Swapping side chains on a minibinder for a bacterial biotin carrier protein

The target is the biotin carboxyl carrier protein subunit of a bacterial acetyl-CoA carboxylase.

Target sequence: MKFEARVSEEPIEVDISEKENSFKSGDLEGEYEFISQNGRYLLRIGTKLYKIDNVSYDGSDIEFSVNGDWFKVSVKDEQELLLDRLGFKTGNAVAEGSLKSPMPGKILDILVSEGDEVTKGQPVVILEAMKMENELKAAIDGTIASISVEVGQSLEKNSPILEIENIG

Starting binder: SYLYEAAQILERFLDGEISYDEFETLFQEAVKKSNKYEGNLYYDEYFYDMYEKAKKYKELLNQ

The two are predicted to dock like this:
Amino acid sequence: MKFEARVSEEPIEVDISEKENSFKSGDLEGEYEFISQNGRYLLRIGTKLYKIDNVSYDGSDIEFSVNGDWFKVSVKDEQELLLDRLGFKTGNAVAEGSLKSPMPGKILDILVSEGDEVTKGQPVVILEAMKMENELKAAIDGTIASISVEVGQSLEKNSPILEIENIG
Amino acid sequence: SYLYEAAQILERFLDGEISYDEFETLFQEAVKKSNKYEGNLYYDEYFYDMYEKAKKYKELLNQ
């Protein structure tokens, strides 16, 4: 499993096998032991023991201390690295009650009605795109407040489809 | 994840390892599996962008 860590803006590639408890980074490789105990972490590599404390997350950044020395690291996993290599944006979307079409396509079916209660992940619309049927899903729990499309309607990317009001 | 699988299929096509028709079949299967087993709302835009990148590359190869 490959990762990229950025320490002081310097990229370091790390390959980790959790099954074998092993790592590889450039010319460095070895086995490790990683233990979480009483709100702290201990990392052993050979005869060296690293005490990891004060771990906090700030978006994609991780801050922590190792044997009293403070570090700030940004980490990308294998999926994010591949998406970057292929030229795709990496990041998280924010869950919203406003469903907009993620792509151009044609409405094949609307699976809900105004006033219906829905749960996060529930299919609400079928969109024809990429030569296939795509299920578009509720981003949040709530009630369908309005539906702005009809079956057979062709949409552009970001066209409004429906509004979900949070249950509150 | 099936998003990672879809990205790998795209990379294989761009590297010349598979044809566009093979890409399209494998890619659509990955998207269907993502819809069925994961239900991640934020993957749909990535799938569209990947599909469009493959189409543009196919058009360049035909020139």

Every structure and binding outcome here is a computed prediction, and none has been measured.

Taken alone, the E45D mutant is predicted to bind about as tightly as the starting binder, which serves as the template for new swaps. In the binder's third helix, E45 forms a salt bridge with target K157. The shorter aspartate keeps the charge but only grazes target K157 and P102, so this bridge seems dispensable. The template stays.

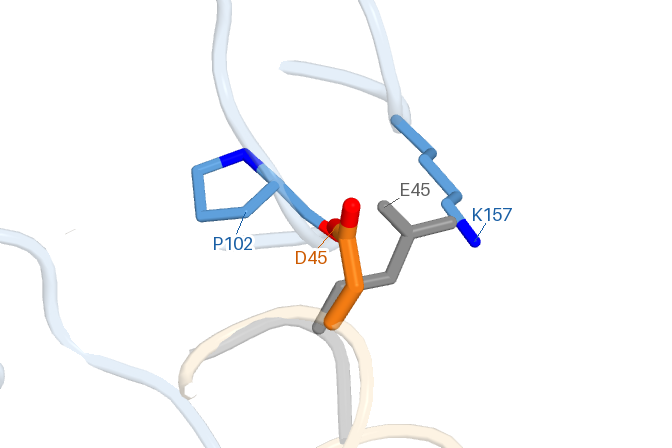
E45D beside target P102 and K157, with the old side chain gray, the new one orange and target residues blue. Each close-up shows one of several predicted models, with close polar atoms joined by dashes; only those that persist from model to model count as bonds in the text.

Following F47V, the complex shows impaired predicted binding. Both side chains meet target M130 from the third helix, but valine offers less surface, and binder L41 and Y42 lose contacts too. The large ring may help seat the whole helix, and F47 is retained.

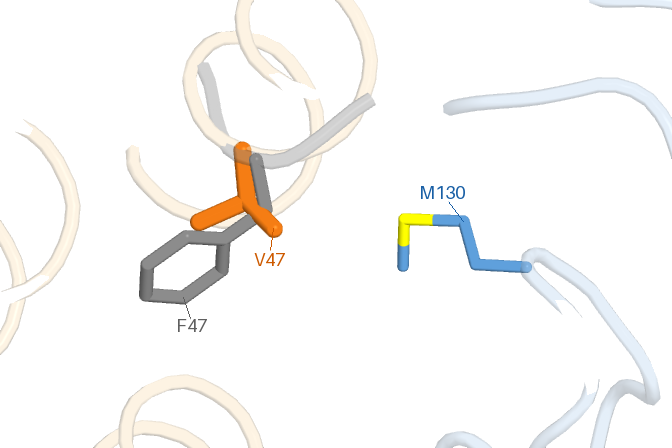
F47V beside target M130.

The Q8E/L41I/E45Y mutant is a keeper, predicted to bind better, and becomes the template. Binder position 8 skims target L82 before and after. Position 41 shifts from target K137, A138 and A139 to the nonpolar L99, P102 and L136. Y45 lies against target P102 and K157, while binder D49 takes over the salt bridge to that lysine. Added nonpolar contact may help, but no single swap can claim the credit.

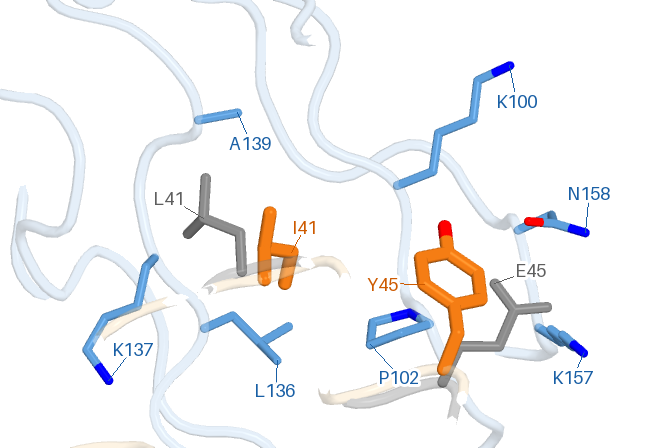
L41I and E45Y amid target K100, P102, L136, K137, A139 and K157.

With E8L/Y42L/Y48F, predicted binding comes out about equal to the template's, and the swaps are set aside. Binder L8 makes fuller contact with target L82. L42 touches target V94 but gives up the tyrosine's backbone hydrogen bond there and its contacts with target A93 and A95. F48 loses target K157 yet still covers M103 and P104, suggesting that the ring matters more than its hydroxyl.

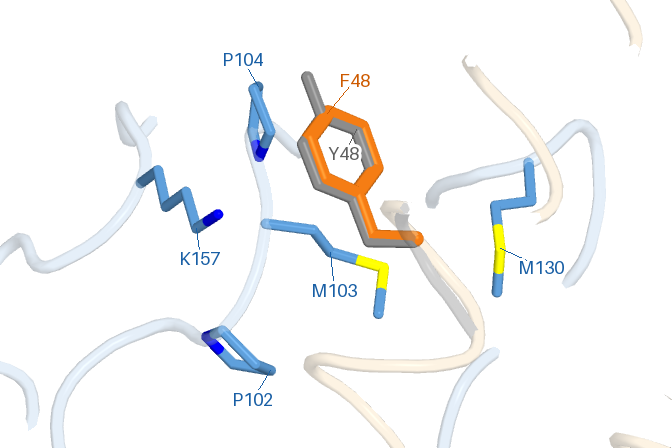
Y48F near target P102, M103, P104, M130 and K157.

Owing to E24R/Y45K/Y48A, the modelled complex weakens sharply, and the mutant is discarded. In the binder's second helix, R24 replaces a salt bridge to target K131 with a pairing of positive charges. K45 likewise puts a positive charge by target K157, and the small A48 no longer reaches target P104. Repulsion and lost packing are both plausible causes, and this mutant cannot separate them.

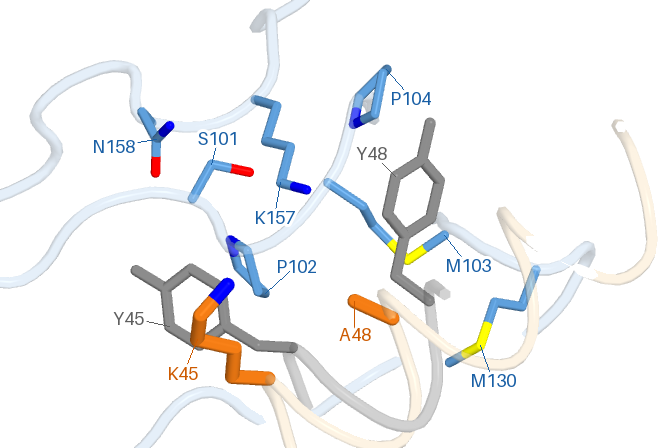
Y48A and Y45K near target P102, M103, P104 and K157.

The way I read the prediction, I41W/D44W/Y51I is a loss for binding, so the template stands. Binder W41 hydrogen-bonds to the backbone of target K137, and W44 spreads from target P102 to M103, M130, M132 and N134. But I51 loses the tyrosine's hold on target M130, and the binder's second helix gives up contacts with target K131, M132 and K137. The bulky rings may gain their ground by displacing other parts of the binder.

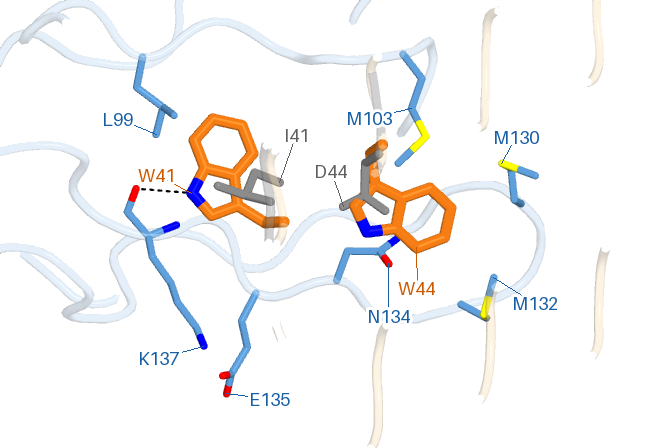
I41W and D44W near target L99, M103, M130, M132, N134 and K137, with the old binder overlaid on the new pose.

Taken alone, the Y43K/M50L/K53R mutant is predicted to bind less tightly than the template, and it goes no further. Binder Y43 only brushes target Q79, but M50 and K53 both rest on target F88, and K53 hydrogen-bonds to the backbone of target L86. None of the replacements keeps a lasting contact. Even conservative-looking swaps may disturb the fit around an aromatic ring, though the blame cannot be assigned to any one.

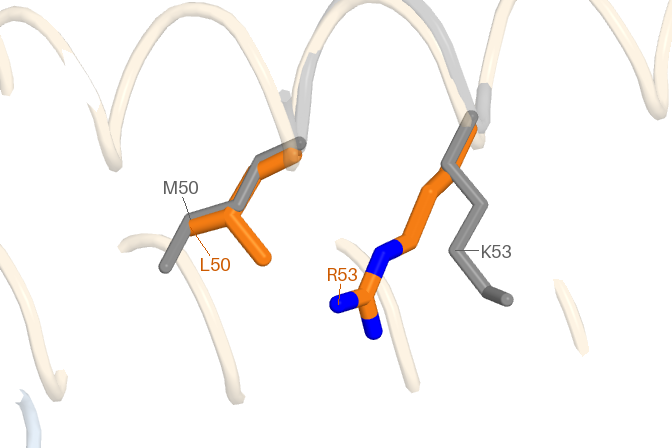
K53R and M50L, with the old binder overlaid on the new pose and no target residue near enough to draw.

Following Y51V, the complex shows impaired predicted binding, and the tyrosine stays. Valine still touches target M130 from the third helix, so the contacts alone do not explain the drop. As at binder position 47, a broad ring probably cradles the flexible methionine better than a short, branched side chain.

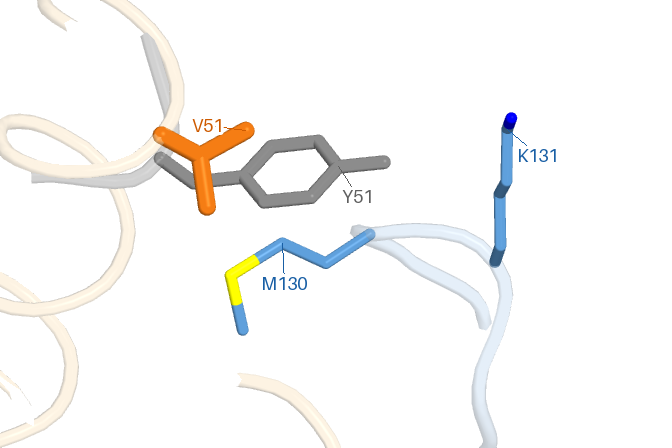
Y51V beside target M130 and K131.

The I41D mutant brings no gain and no loss in the model, and is not adopted. Aspartate leaves the isoleucine's nonpolar partners, target L99, P102 and L136, and touches target A139 instead. Since so large a chemical change is tolerated, that packing seems to contribute little.

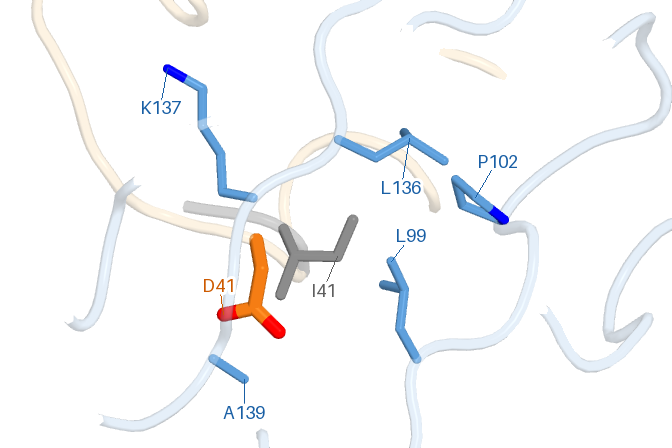
I41D among target L99, P102, L136, K137 and A139.

With Q28V, computed binding comes out weaker than the template's. From the second helix, glutamine both leans on target M132 and hydrogen-bonds to the backbone of target M130. Valine keeps the nonpolar contact but has no polar group for the bond, which likely explains the loss. Q28 remains.

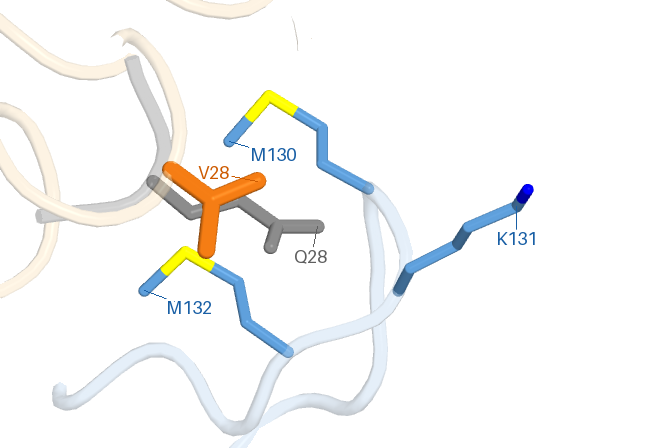
Q28V beside target M130, K131 and M132.

Owing to Y48L, the predicted complex weakens drastically, and the swap is rejected. Binder Y48 lies against target M103, P104 and K157, whereas the leucine mutant cannot be placed reliably on the target, leaving no new contacts to interpret. Phenylalanine is tolerated here and alanine belongs to a mutant predicted to be much weaker, both alongside other swaps, so this site appears to need a flat aromatic ring.

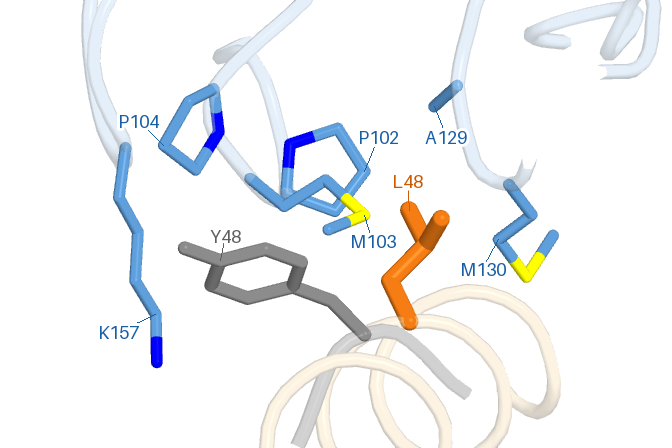
Y48L near target P102, M103, P104, M130 and K157.

As I see it, E8A is a non-event for predicted binding, and the template keeps E8. Glutamate and alanine alike only skim target L82 from the first helix. The position seems too peripheral for size or charge to matter much.

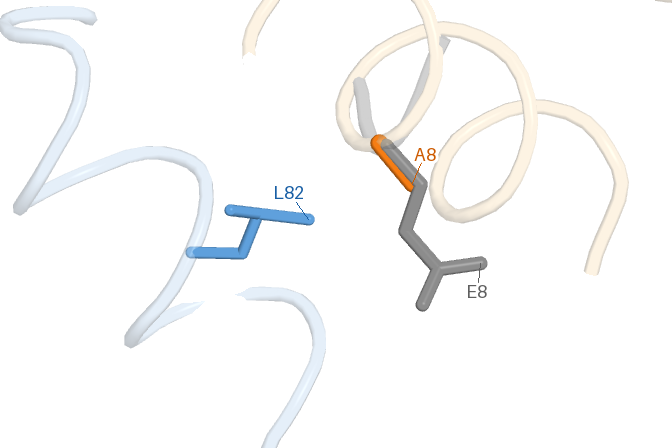
E8A beside target L82.

Taken alone, the V31G mutant is expected to bind far less tightly than the template, and it is dropped. Valine sits against target M132, which glycine scarcely reaches. Binder Q28 loses its contact with that methionine too, and the first helix shifts. Glycine probably both leaves a gap and loosens the second helix, since it favors helical structure poorly.

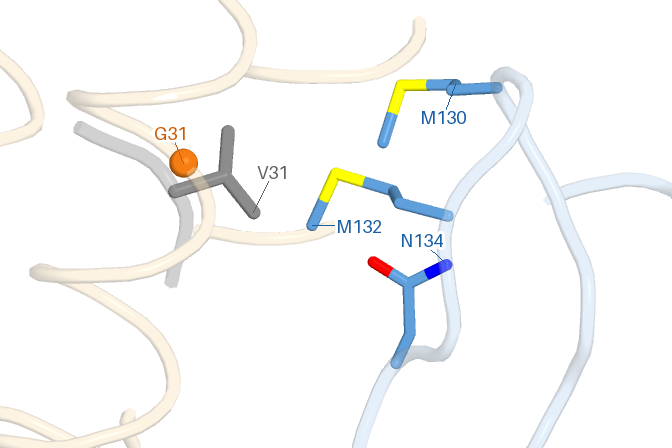
V31G beside target M130, M132 and N134.

Following Y37S/D44Y/Y45E, the modelled complex shows unchanged binding, and the template holds. Binder position 37 stays clear of the target in either form. Y44 extends beyond target P102 to M103, M130, N134 and L136, while E45 regains the salt bridge to target K157 as binder D49 loses it. Gains and losses may cancel, but a wider footprint evidently does not guarantee a better prediction.

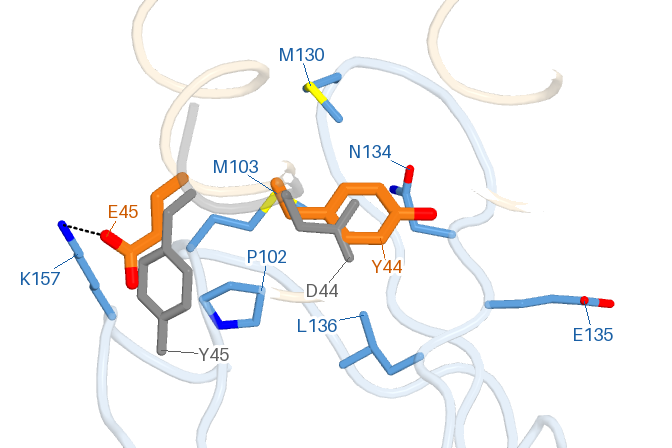
D44Y and Y45E among target P102, M103, M130, N134, L136 and K157.

The Y4L mutant is computed to bring neither gain nor loss, and is left behind. In the first helix, leucine gives up the tyrosine's contact with target E78 but keeps Q79 and L82. A medium-sized nonpolar side chain seems sufficient against this target helix.

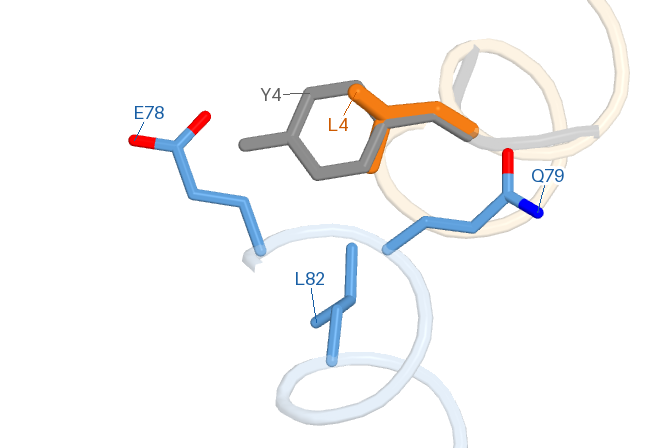
Y4L beside target E78, Q79 and L82.

With Y46L, predicted binding comes out stronger, and this mutant becomes the template. From the third helix, tyrosine touches target L83, F88 and K89 and hydrogen-bonds to the backbone of K89. Leucine meets just target T90, so the contacts do not account for the gain. Perhaps the smaller side chain lets the target's loop settle more comfortably.

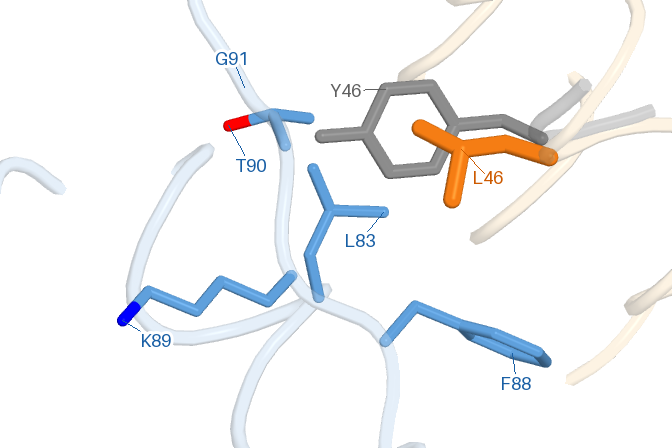
Y46L near target L83, F88, K89, T90 and G91.

After N35S, the modelled complex stays intact as before, and the swap is not kept. At the end of the second helix, either residue hydrogen-bonds to target K137 through its own backbone. That bond needs no particular side chain, which probably explains the indifference.

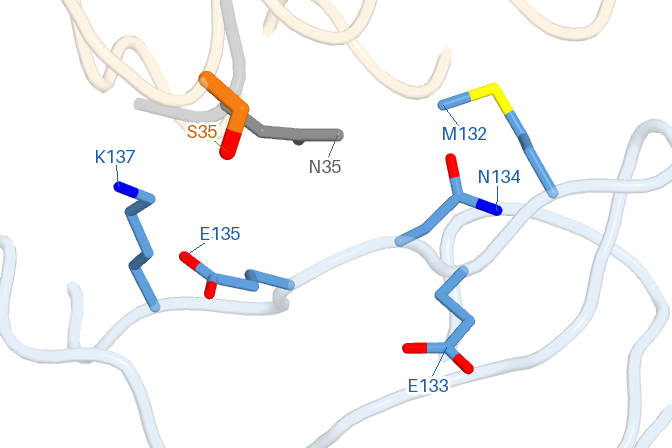
N35S near target N134, E135 and K137.

To my eye, N35Q is a gain for predicted binding, and it enters the template. The backbone bond to target K137 survives, while glutamine, one carbon longer than asparagine, lies against target N134 and hydrogen-bonds to it and to the backbone of target E135. Binder Y42 also moves toward target K89, T90 and G91. Reach is the likely advantage, as neither asparagine nor serine makes these extra bonds in the same setting.

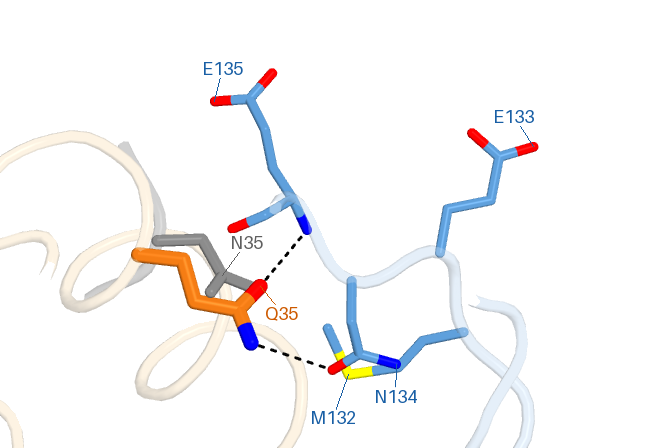
N35Q beside target M132, E133, N134 and E135.

Taken alone, the Y4F mutant is predicted to bind about as tightly as the template, which stays as it is. Binder Y4 now touches target Q79 and L83, whereas phenylalanine meets target E78, Q79 and L82, and binder Y42 drifts back toward target A93. As with leucine here, the hydroxyl appears unnecessary.

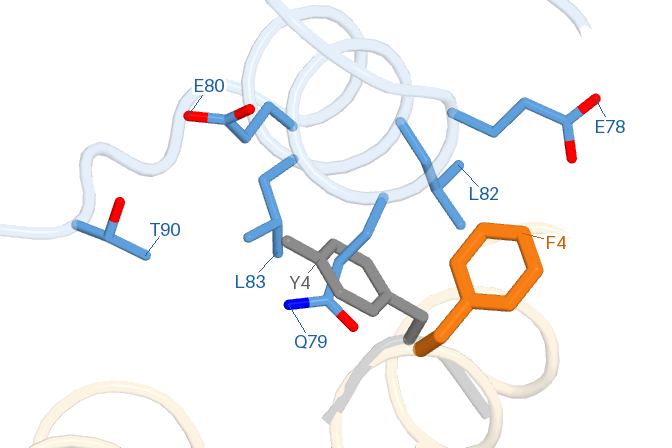
Y4F near target E78, Q79, L82 and L83.

The best design overall carries Q8E/N35Q/L41I/E45Y/Y46L. It is predicted to bind far better than the starting binder, and its interface is modelled with confidence.

Final binder: SYLYEAAEILERFLDGEISYDEFETLFQEAVKKSQKYEGNIYYDYLFYDMYEKAKKYKELLNQ

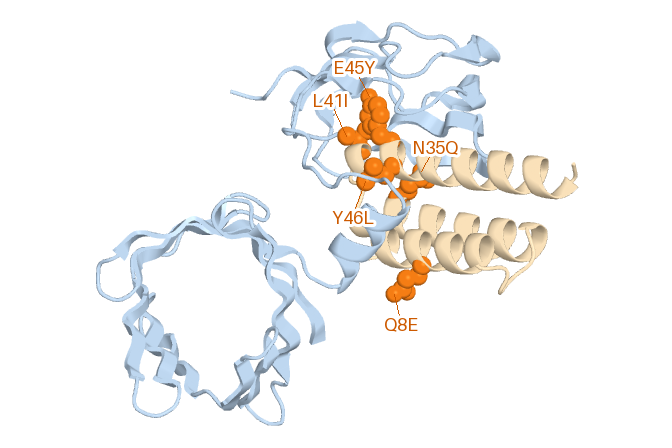
The whole final complex, with the target pale blue, the binder pale orange and the side chains that differ from the start as orange spheres.

The predictions favor a binder that covers the target's exposed methionines. That means an aromatic ring at binder position 48 against target M103 and P104, rings at 47 and 51 against target M130, and a nonpolar side chain such as valine at 31 against target M132. Long polar side chains complement this packing: binder Q28 bonds to the backbone of target M130 and K131, and binder Q35 reaches target N134 and E135. At binder position 46, leucine is preferred to tyrosine.

With less certainty, because the evidence comes from combined swaps, the predictions also favor keeping binder M50 and K53 by target F88, and acidic binder residues such as E24 and D49 opposite target K131 and K157. Binder positions 4, 8 and 41 tolerate the alternatives tested singly. The changes to avoid are shrinking the rings at 47, 48 or 51, placing glycine at 31, removing the polar group at 28 and, probably, setting positive charges against those target lysines. Extra bulk at 41 and 44 brings no predicted benefit in the combinations tried, even when it touches more of the target.